# Designing a minibinder for an Entamoeba PX domain protein

How does a small helical protein grip a surface that is oily in the middle and polar around the edges? This site, on a PX domain-containing protein from Entamoeba histolytica, mixes leucines, isoleucines and a phenylalanine with charged and hydrogen-bonding groups. A binder has to cover the former without stranding the latter away from water.

The target sequence is: MNGILGFDIKVTQFTQIEKVDYYQIELFINGIKRKQILRRYNDLSKFNEELTNKFGNLIPSFPPATVYFIKPTQEQRMVDFQIYFSGICLHPEVCLSQELASFFDSNN

The 79-residue starting binder is: MKKEEEEKLFKKLLKLLKKESPKLYKLVKKIIKNPENYKSDPDKYNKEIKDLAKDNKVPSYIEYSAEIAFNLALRLKKQ

Folding the sequences together gives this model.
């Protein structure tokens, strides 16, 4: 069950730009899409570091870059990132933070 | 999350709005007094929040907080 606030984050597709995988991440509030961004693994990893520094164990485990020395497929990474963001949506303190909002307001 | 937790969150959001955007706070309070004006037309509420946030250059997290507070106000009033 995602966010009790109507706050919802969906990882909806991936695309490749200059041979780098980017993931489309969409923010919904009360069922209405408010933001759509593209992020690569390293961007999400940096975001996770920032969030974990502030919120500690409220933040779900971030998907590792490799599993058994193998890079996950784009499809598996979409699932992993969706699980990660769904876990974030369980915590109102994180959902309504400046850090999360700035992440979605960033042009990168 | 259950009603008691929703009420706590709603109070936190009202406190945040009162501090950071008194105009959005007043809008949410207006909705609480007359929820029937907004239950059948959620576009009216979204437009009012959006316009107010734009006109006053309200940070996104405050705008989102107002939208969530509105939804909580409507859900809590049903009960």
């Amino acid at each position: 069950m995602n966010g009790i606030l109507g706050f919802d984050i969906k990882v909806t597709q991936f695309t490749q730009i200059e041979k780098v995988d980017y993931y489309q991440i969409e923010l919904f509030i009360n069922g209405i899409k408010r933001k759509q961004i593209l992020r690569r693994y390293n961007d999400l990893s940096k975001f996770n570091e920032e969030l974990t520094n502030k919120f500690g164990n409220l933040i779900p485990s971030f998907p590792p870059a490799t599993v058994y020395f193998i890079k996950p497929t784009q499809e598996q990474r979409m699932v992993d990132f969706q699980i990660y963001f769904s876990g974030i949506c369980l915590h109102p303190e994180v959902c309504l933070s400046q850090e999360l909002a700035s992440f979605f307001d960033s042009n990168n | 999350m259950k009603k008691e937790e929703e009420e706590k969150l709603f109070k936190k959001l009202l406190k945040l709005l009162k501090k950071e955007s008194p105009k959005l706070y007043k809008l949410v309070k207006k909705i609480i007094k007359n929820p029937e004006n907004y239950k059948s037309d959620p576009d009216k509420y979204n437009k009012e929040i959006k316009d107010l946030a734009k006109d006053n250059k309200v940070p996104s997290y405050i705008e989102y907080s107002a939208e969530i507070a509105f939804n909580l106000a409507l859900r809590l009033k049903k009960q």

The binder's fifth helix lies across the target's Leu5, Leu27, Ile29 and Ala101, reaching its polar Arg34, Gln98 and Asp105, while the first helix meets the target's Leu5, Pro92 and Leu96. All structures and binding changes here come from a model's predictions, not from measurements. Each variant mutates the best binder so far, called the reference, and is compared with it.

1. Tyrosine 61 to histidine, tyrosine 64 to asparagine and glutamate 67 to leucine, all in helix 5, are predicted to improve binding. His61 gives up a hydrogen bond to target Gln98 but rests against it and Ser97. The smaller Asn64 keeps target Ile29 and loses Leu27 and Ala101. Leu67 trades a salt bridge with target Arg34 for nonpolar contact, and its backbone hydrogen-bonds to target Asn30. Binder Asn71 also bonds to the backbone of target Leu5. A better-seated helix may outweigh the losses, and this becomes the reference.

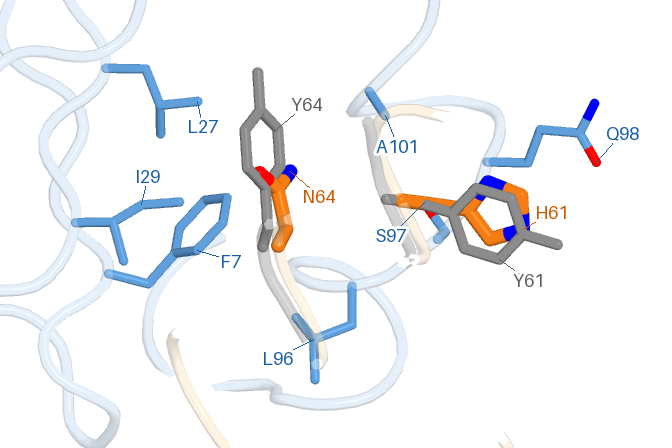
Tyrosine 64 to asparagine and tyrosine 61 to histidine near target Ile29, Ser97 and Gln98, with old side chains gray, new ones orange and target residues blue. Only one of the repeated predictions is pictured each time, with dashes for its possible hydrogen bonds; the text follows the consensus of the predictions, so the two can differ.

2. With methionine 1 to tryptophan, asparagine 46 to glutamine and serine 60 to histidine, predicted binding is sharply reduced. The old residues, at the N-terminus and in helices 4 and 5, met target Ile4, Ile32 and Asp105 respectively, the serine through a hydrogen bond. Every replacement is larger, so crowding is plausible, but no reliable complex emerges to show where.

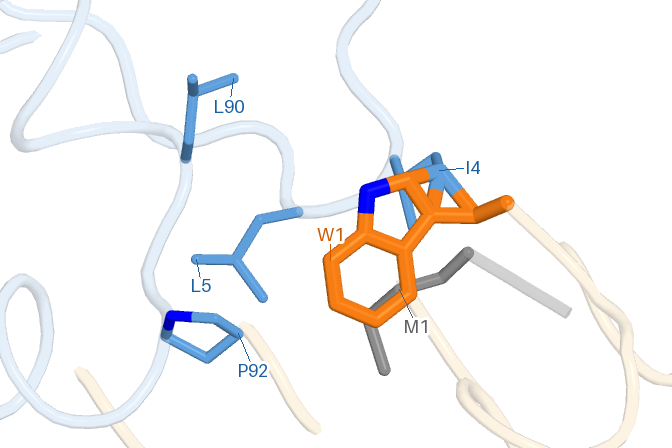
Methionine 1 to tryptophan, with target Ile4, Leu5 and Pro92.

3. Leucine 9 to lysine in helix 1 and lysine 50 to arginine in helix 4 make a much poorer predicted binder. Leu9 covered target Leu5 and Pro92, whereas the lysine reaches only Pro92 and brings a charge to an oily spot. Arg50, replacing a residue with no steady contact, puts its positive charge beside target Arg34. Either mismatch could be costly.

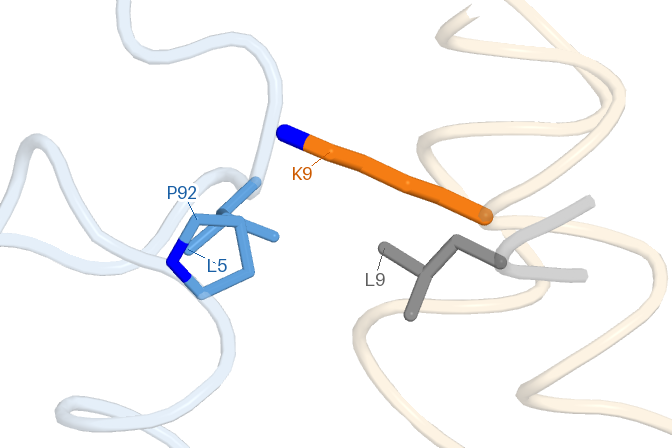
Leucine 9 to lysine, with target Leu5 and Pro92.

4. The predicted effect of leucine 9 to aspartate, serine 60 to arginine and leucine 72 to valine is strongly negative. The binder can no longer be placed with confidence. Leu72 in helix 5 only grazed target Leu5, so the likelier causes are a charge facing the target's Leu5 and Pro92, or a long arginine where serine bonded to its Asp105.

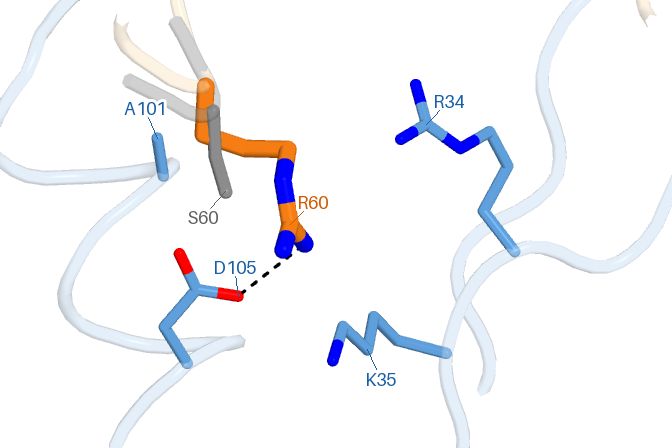
Serine 60 to arginine, with target Arg34, Lys35, Ala101 and Asp105.

5. Tyrosine 45 to glutamine, lysine 50 to tyrosine and asparagine 71 to glutamate give a better predicted binder. In helix 4, position 45 stays out of contact and Tyr50 brushes target Arg34, removing a positive charge from its neighborhood. In helix 5, Glu71 lies against target Leu5 without the old backbone hydrogen bond. Binder Ile68 gains target Phe7 and binder Arg75 gains target Leu5, suggesting fuller hydrophobic coverage. All three mutations join the reference.

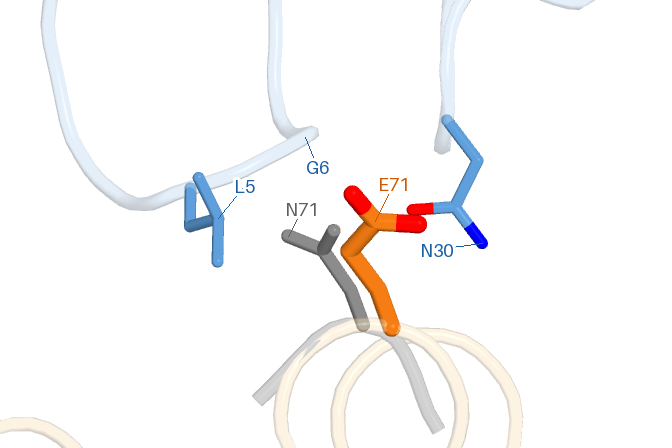
Asparagine 71 to glutamate, with target Leu5, Gly6 and Asn30.

6. Serine 60 to tyrosine, asparagine 64 to tryptophan and isoleucine 68 to tryptophan are predicted to impair binding severely. Along this face of helix 5, Ser60 bonded to target Asp105, Asn64 met target Phe7 and Ile29, and Ile68 met target Phe7 and Leu96. The pose becomes uncertain, perhaps because so many large rings hold the helix off the surface.

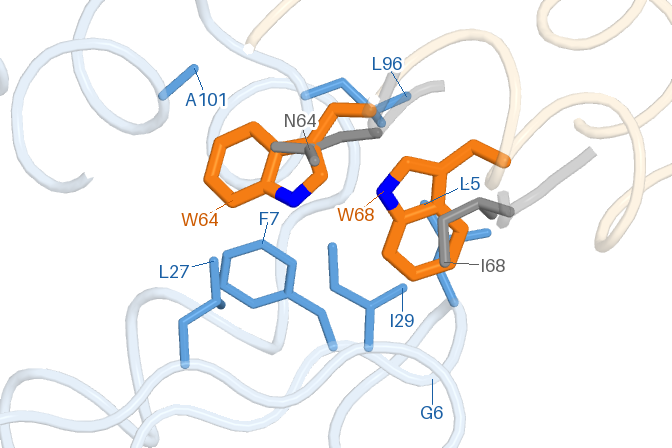
Isoleucine 68 to tryptophan and asparagine 64 to tryptophan, with target Phe7, Ile29 and Leu96.

7. For leucine 13 to methionine, serine 60 to histidine and arginine 75 to glutamine, the predicted effect is strongly negative. Leu13 in helix 1 touched target Leu96, Arg75 in helix 5 touched target Leu5, and Ser60 bonded to target Asp105. No dependable pose remains. The histidine recurs from variant 2, which casts suspicion on it without isolating it.

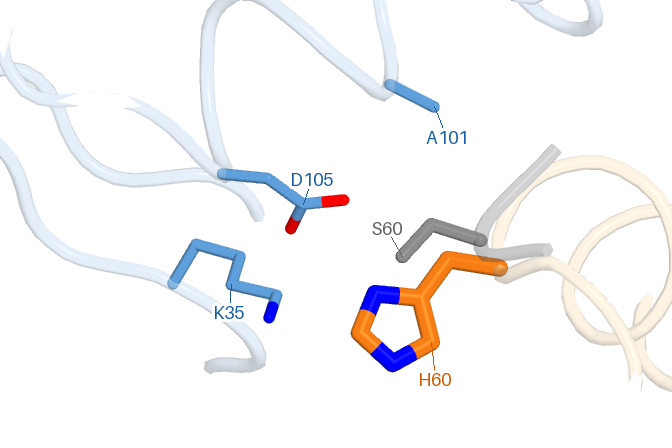
Serine 60 to histidine, with target Lys35, Ala101 and Asp105.

8. Histidine 61 to phenylalanine, asparagine 64 to valine and serine 65 to asparagine greatly reduce predicted binding. These helix 5 residues lay against target Gln98, against Phe7 and Ile29, and lightly against Leu96, respectively. Phenylalanine offers a polar neighbor no hydrogen bonds, and valine and asparagine are mediocre helix formers, but the modelled complex is too uncertain to test either idea.

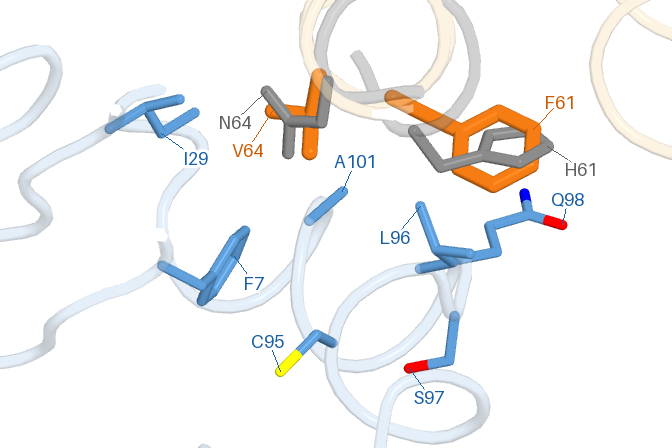
Histidine 61 to phenylalanine and asparagine 64 to valine, with target Phe7, Ile29 and Gln98.

9. With leucine 14 to methionine in helix 1, and proline 42 to leucine and lysine 44 to leucine in helix 4, predicted binding is improved. None of these positions steadily touches the target before or after, although binder Ile68 gains target Ile29. The contacts leave the result largely unexplained, and a small shift in the binder's own fold is one possibility. This is the new reference.

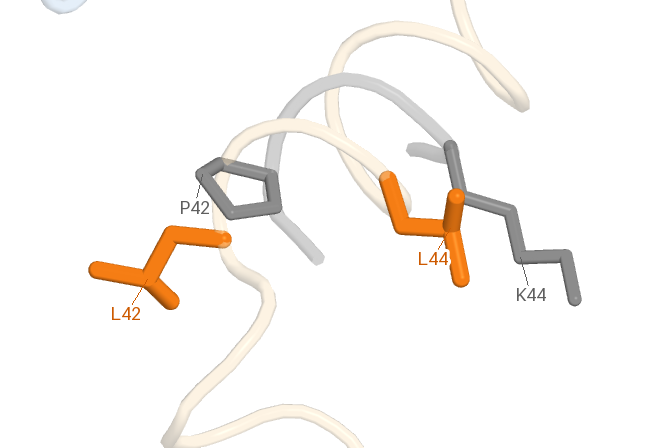
Proline 42 to leucine and lysine 44 to leucine, with no target residue near enough to draw.

10. Tyrosine 50 to phenylalanine, asparagine 64 to aspartate and phenylalanine 70 to lysine yield a far poorer predicted binder. It has no trustworthy pose. Tyr50, which lay against target Arg34, loses its hydroxyl, and position 64 acquires a charge where it faced the oily target Ile29. Phe70 in helix 5 had no steady target contact but may support the binder's fold.

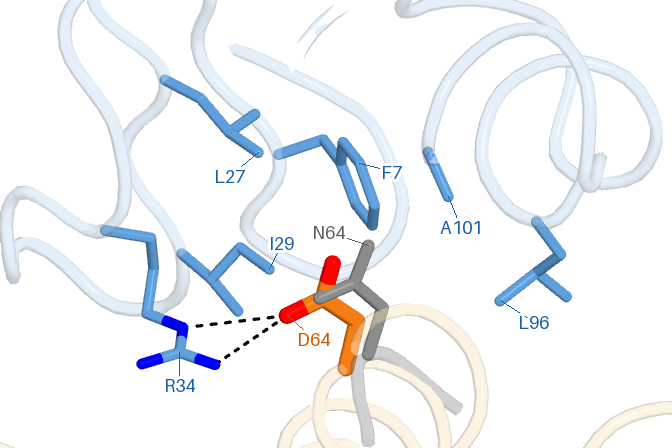
Asparagine 64 to aspartate, with target Phe7, Leu27 and Ile29.

11. Leucine 13 to methionine, tyrosine 50 to tryptophan and leucine 67 to glutamate are predicted to weaken binding greatly. Met13 still meets target Leu96, and Trp50 reaches target Ile32 as well as Arg34. Glu67 keeps target Ile29 and, along with binder Glu63, forms a salt bridge to target Arg34. Binder Asn46, however, loses its hydrogen bond and contact with target Asn30. That loss, or a charge beside target Ile29, may matter. Added salt bridges do not guarantee a better prediction.

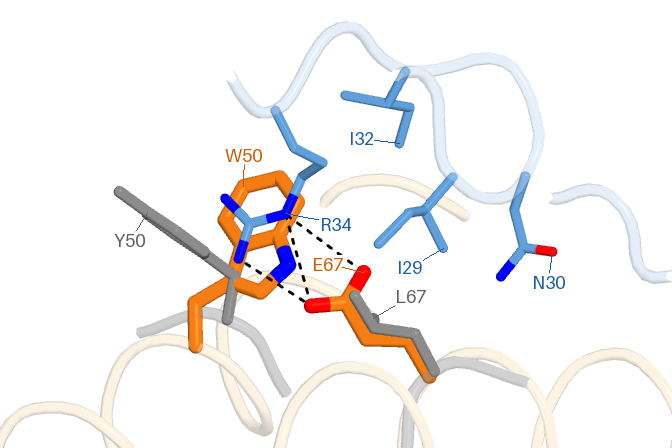
Leucine 67 to glutamate and tyrosine 50 to tryptophan, with target Ile29, Asn30, Ile32 and Arg34.

12. The predicted effect of tyrosine 50 to glutamate and asparagine 64 to histidine is positive. Glu50 turns simple contact with target Arg34 into a salt bridge. His64 reaches beyond target Ile29 to Phe7 and Ala101. Binder Asn46 gains a hydrogen bond to target Arg34, and binder Leu67 settles against the same arginine. This arrangement plausibly satisfies the charge from helix 4 while leaving the target's Ile29 a nonpolar partner. Both mutations enter the reference.

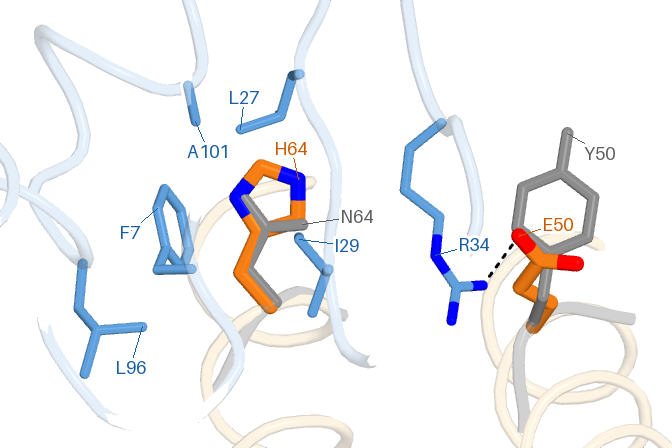
Asparagine 64 to histidine and tyrosine 50 to glutamate, with target Phe7, Ile29, Arg34 and Ala101.

13. Serine 60 to threonine and serine 65 to arginine are predicted to impair binding. Thr60 keeps the hydrogen bond to target Asp105 and adds contact with it and Ala101, while Arg65 only skims target Leu96, as the serine did. The contacts show no clear fault, though threonine's branch may sit awkwardly in helix 5.

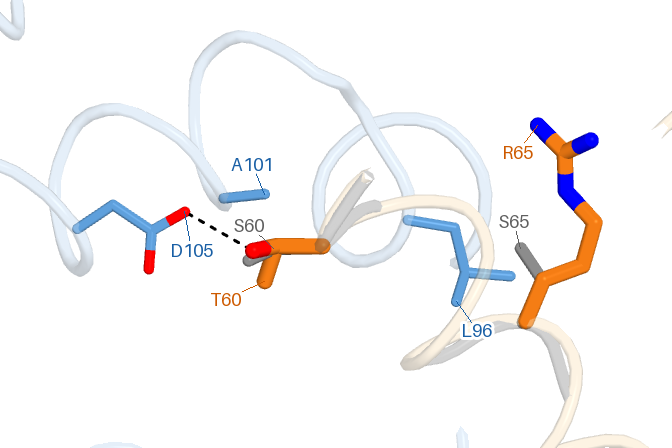
Serine 60 to threonine and serine 65 to arginine, with target Leu96, Ala101 and Asp105.

14. After glutamate 6 to aspartate, leucine 67 to phenylalanine and glutamate 71 to leucine, predicted binding is reduced. Phe67 keeps the leucine's partners, but Asp6 in helix 1 loses a faint touch on target Leu5, and Leu71 keeps target Asn30 while leaving Leu5. Binder Ile68 loses target Ile29 and binder Arg75 loses target Leu5. The larger ring may nudge helix 5 out of place.

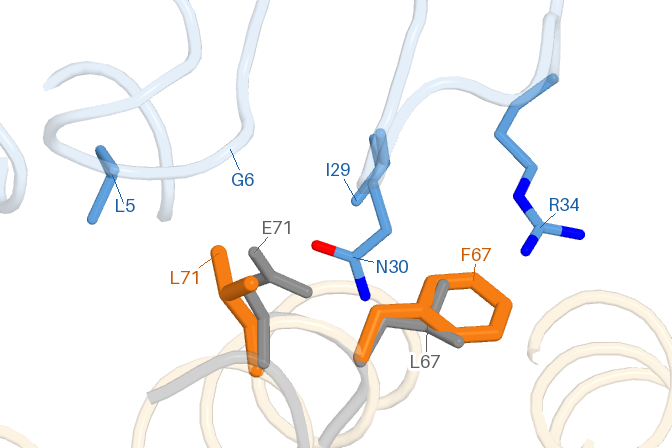
Leucine 67 to phenylalanine and glutamate 71 to leucine, with target Leu5, Ile29, Asn30 and Arg34.

15. Asparagine 46 to glycine, isoleucine 68 to glutamine and leucine 72 to phenylalanine have a large negative predicted effect. Glycine abandons hydrogen bonds to target Asn30 and Arg34 and contact with Ile32. Gln68 meets target Leu5 and bonds to the Gly6 backbone, but gives up Phe7, Ile29 and Leu96. Phe72 gains only a glancing touch on target Leu5, and binder Leu13 leaves target Leu96. Both a polar anchor and the hydrophobic center appear weakened.

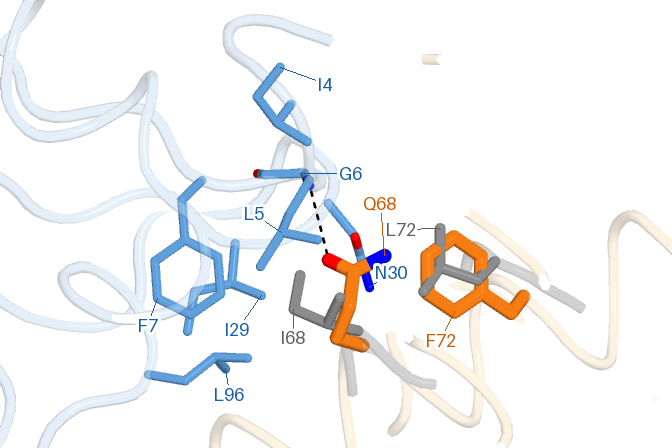
Isoleucine 68 to glutamine and leucine 72 to phenylalanine, with target Leu5, Gly6, Phe7, Ile29 and Leu96.

16. Glutamate 6 to phenylalanine, leucine 67 to tyrosine and glutamate 71 to aspartate produce a poorer predicted binder. Phe6 finds target Ile4 and Tyr67 adds a hydrogen bond to target Arg34, but the shorter Asp71 no longer reaches target Leu5. Binder Ile68 and Arg75 lose the same partners as in variant 14, and binder Asn46 loses its bond to target Asn30. The gains seem not to repay these losses.

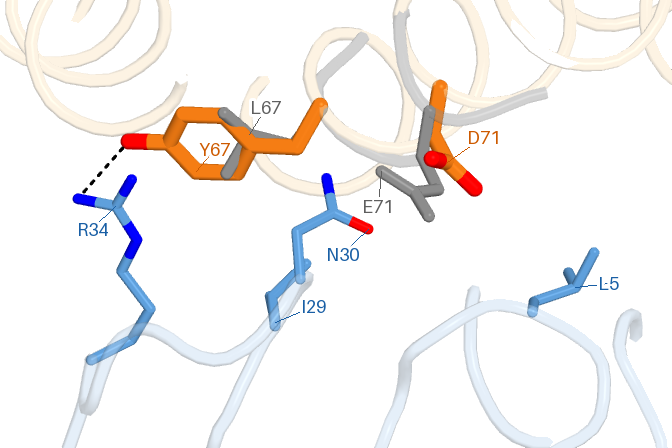
Leucine 67 to tyrosine and glutamate 71 to aspartate, with target Leu5, Ile29, Asn30 and Arg34.

17. With aspartate 43 to tyrosine, serine 60 to alanine and leucine 67 to phenylalanine, predicted binding is reduced. Position 43 in helix 4 grazes target Ile32 either way, and Phe67 keeps the leucine's contacts. Alanine has no hydroxyl for target Asp105, binder Asn46 loses its bond to target Asn30, and binder Arg75 leaves target Leu5. The missing hydroxyl and the bulkier ring are both plausible causes.

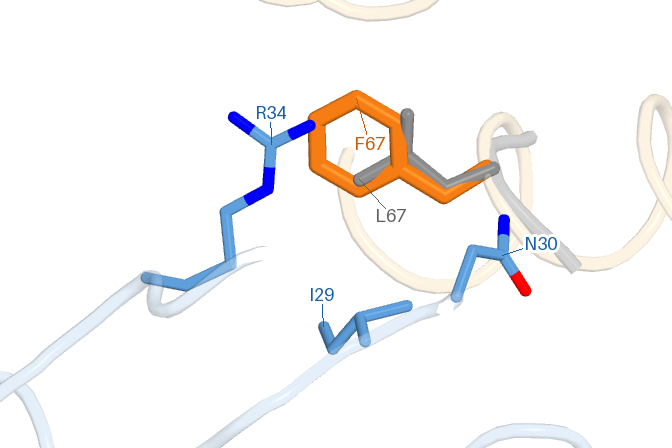
Leucine 67 to phenylalanine, with target Ile29, Asn30 and Arg34.

Variant 12, which builds on variants 1, 5 and 9, is the best overall. It is a far better predicted binder than the starting design, with a confidently modelled interface.

Its sequence is: MKKEEEEKLFKKLMKLLKKESPKLYKLVKKIIKNPENYKSDLDLQNKEIEDLAKDNKVPSHIEHSALIAFELALRLKKQ

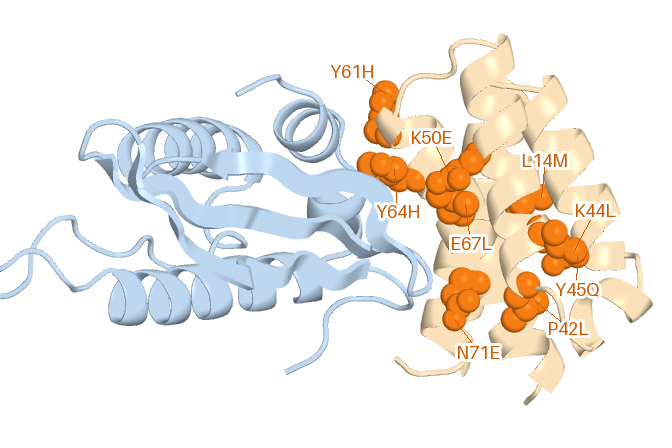
The final complex, with the target pale blue, the binder pale orange and side chains that differ from the start as orange spheres.

Because mutations always came in groups, the preferences at individual positions are inferences. At the center, the predictions favor medium-sized aliphatic side chains on the binder: Ile68 over the target's Gly6, Phe7, Ile29 and Leu96, and Leu67 against its Ile29 and Arg34. The compact ring of binder His64 covers target Phe7, Ile29 and Ala101. Binder Leu9 and Leu13 cover target Pro92 and Leu96, while the long side chains of binder Glu71 and Arg75 reach target Leu5.

Around the rim, the predictions favor matched polar partners: binder Ser60 with its small hydroxyl for target Asp105, binder His61 beside target Gln98, binder Asn46 bonding to target Asn30 and Arg34, and a negative charge at binder position 50 for that arginine. On the binder, they disfavor replacing Ser60, especially with something large, as well as aromatic rings at 67 or 68, glutamine at 68, a charge at 9, 64 or 67, and a positive charge facing the target's Arg34.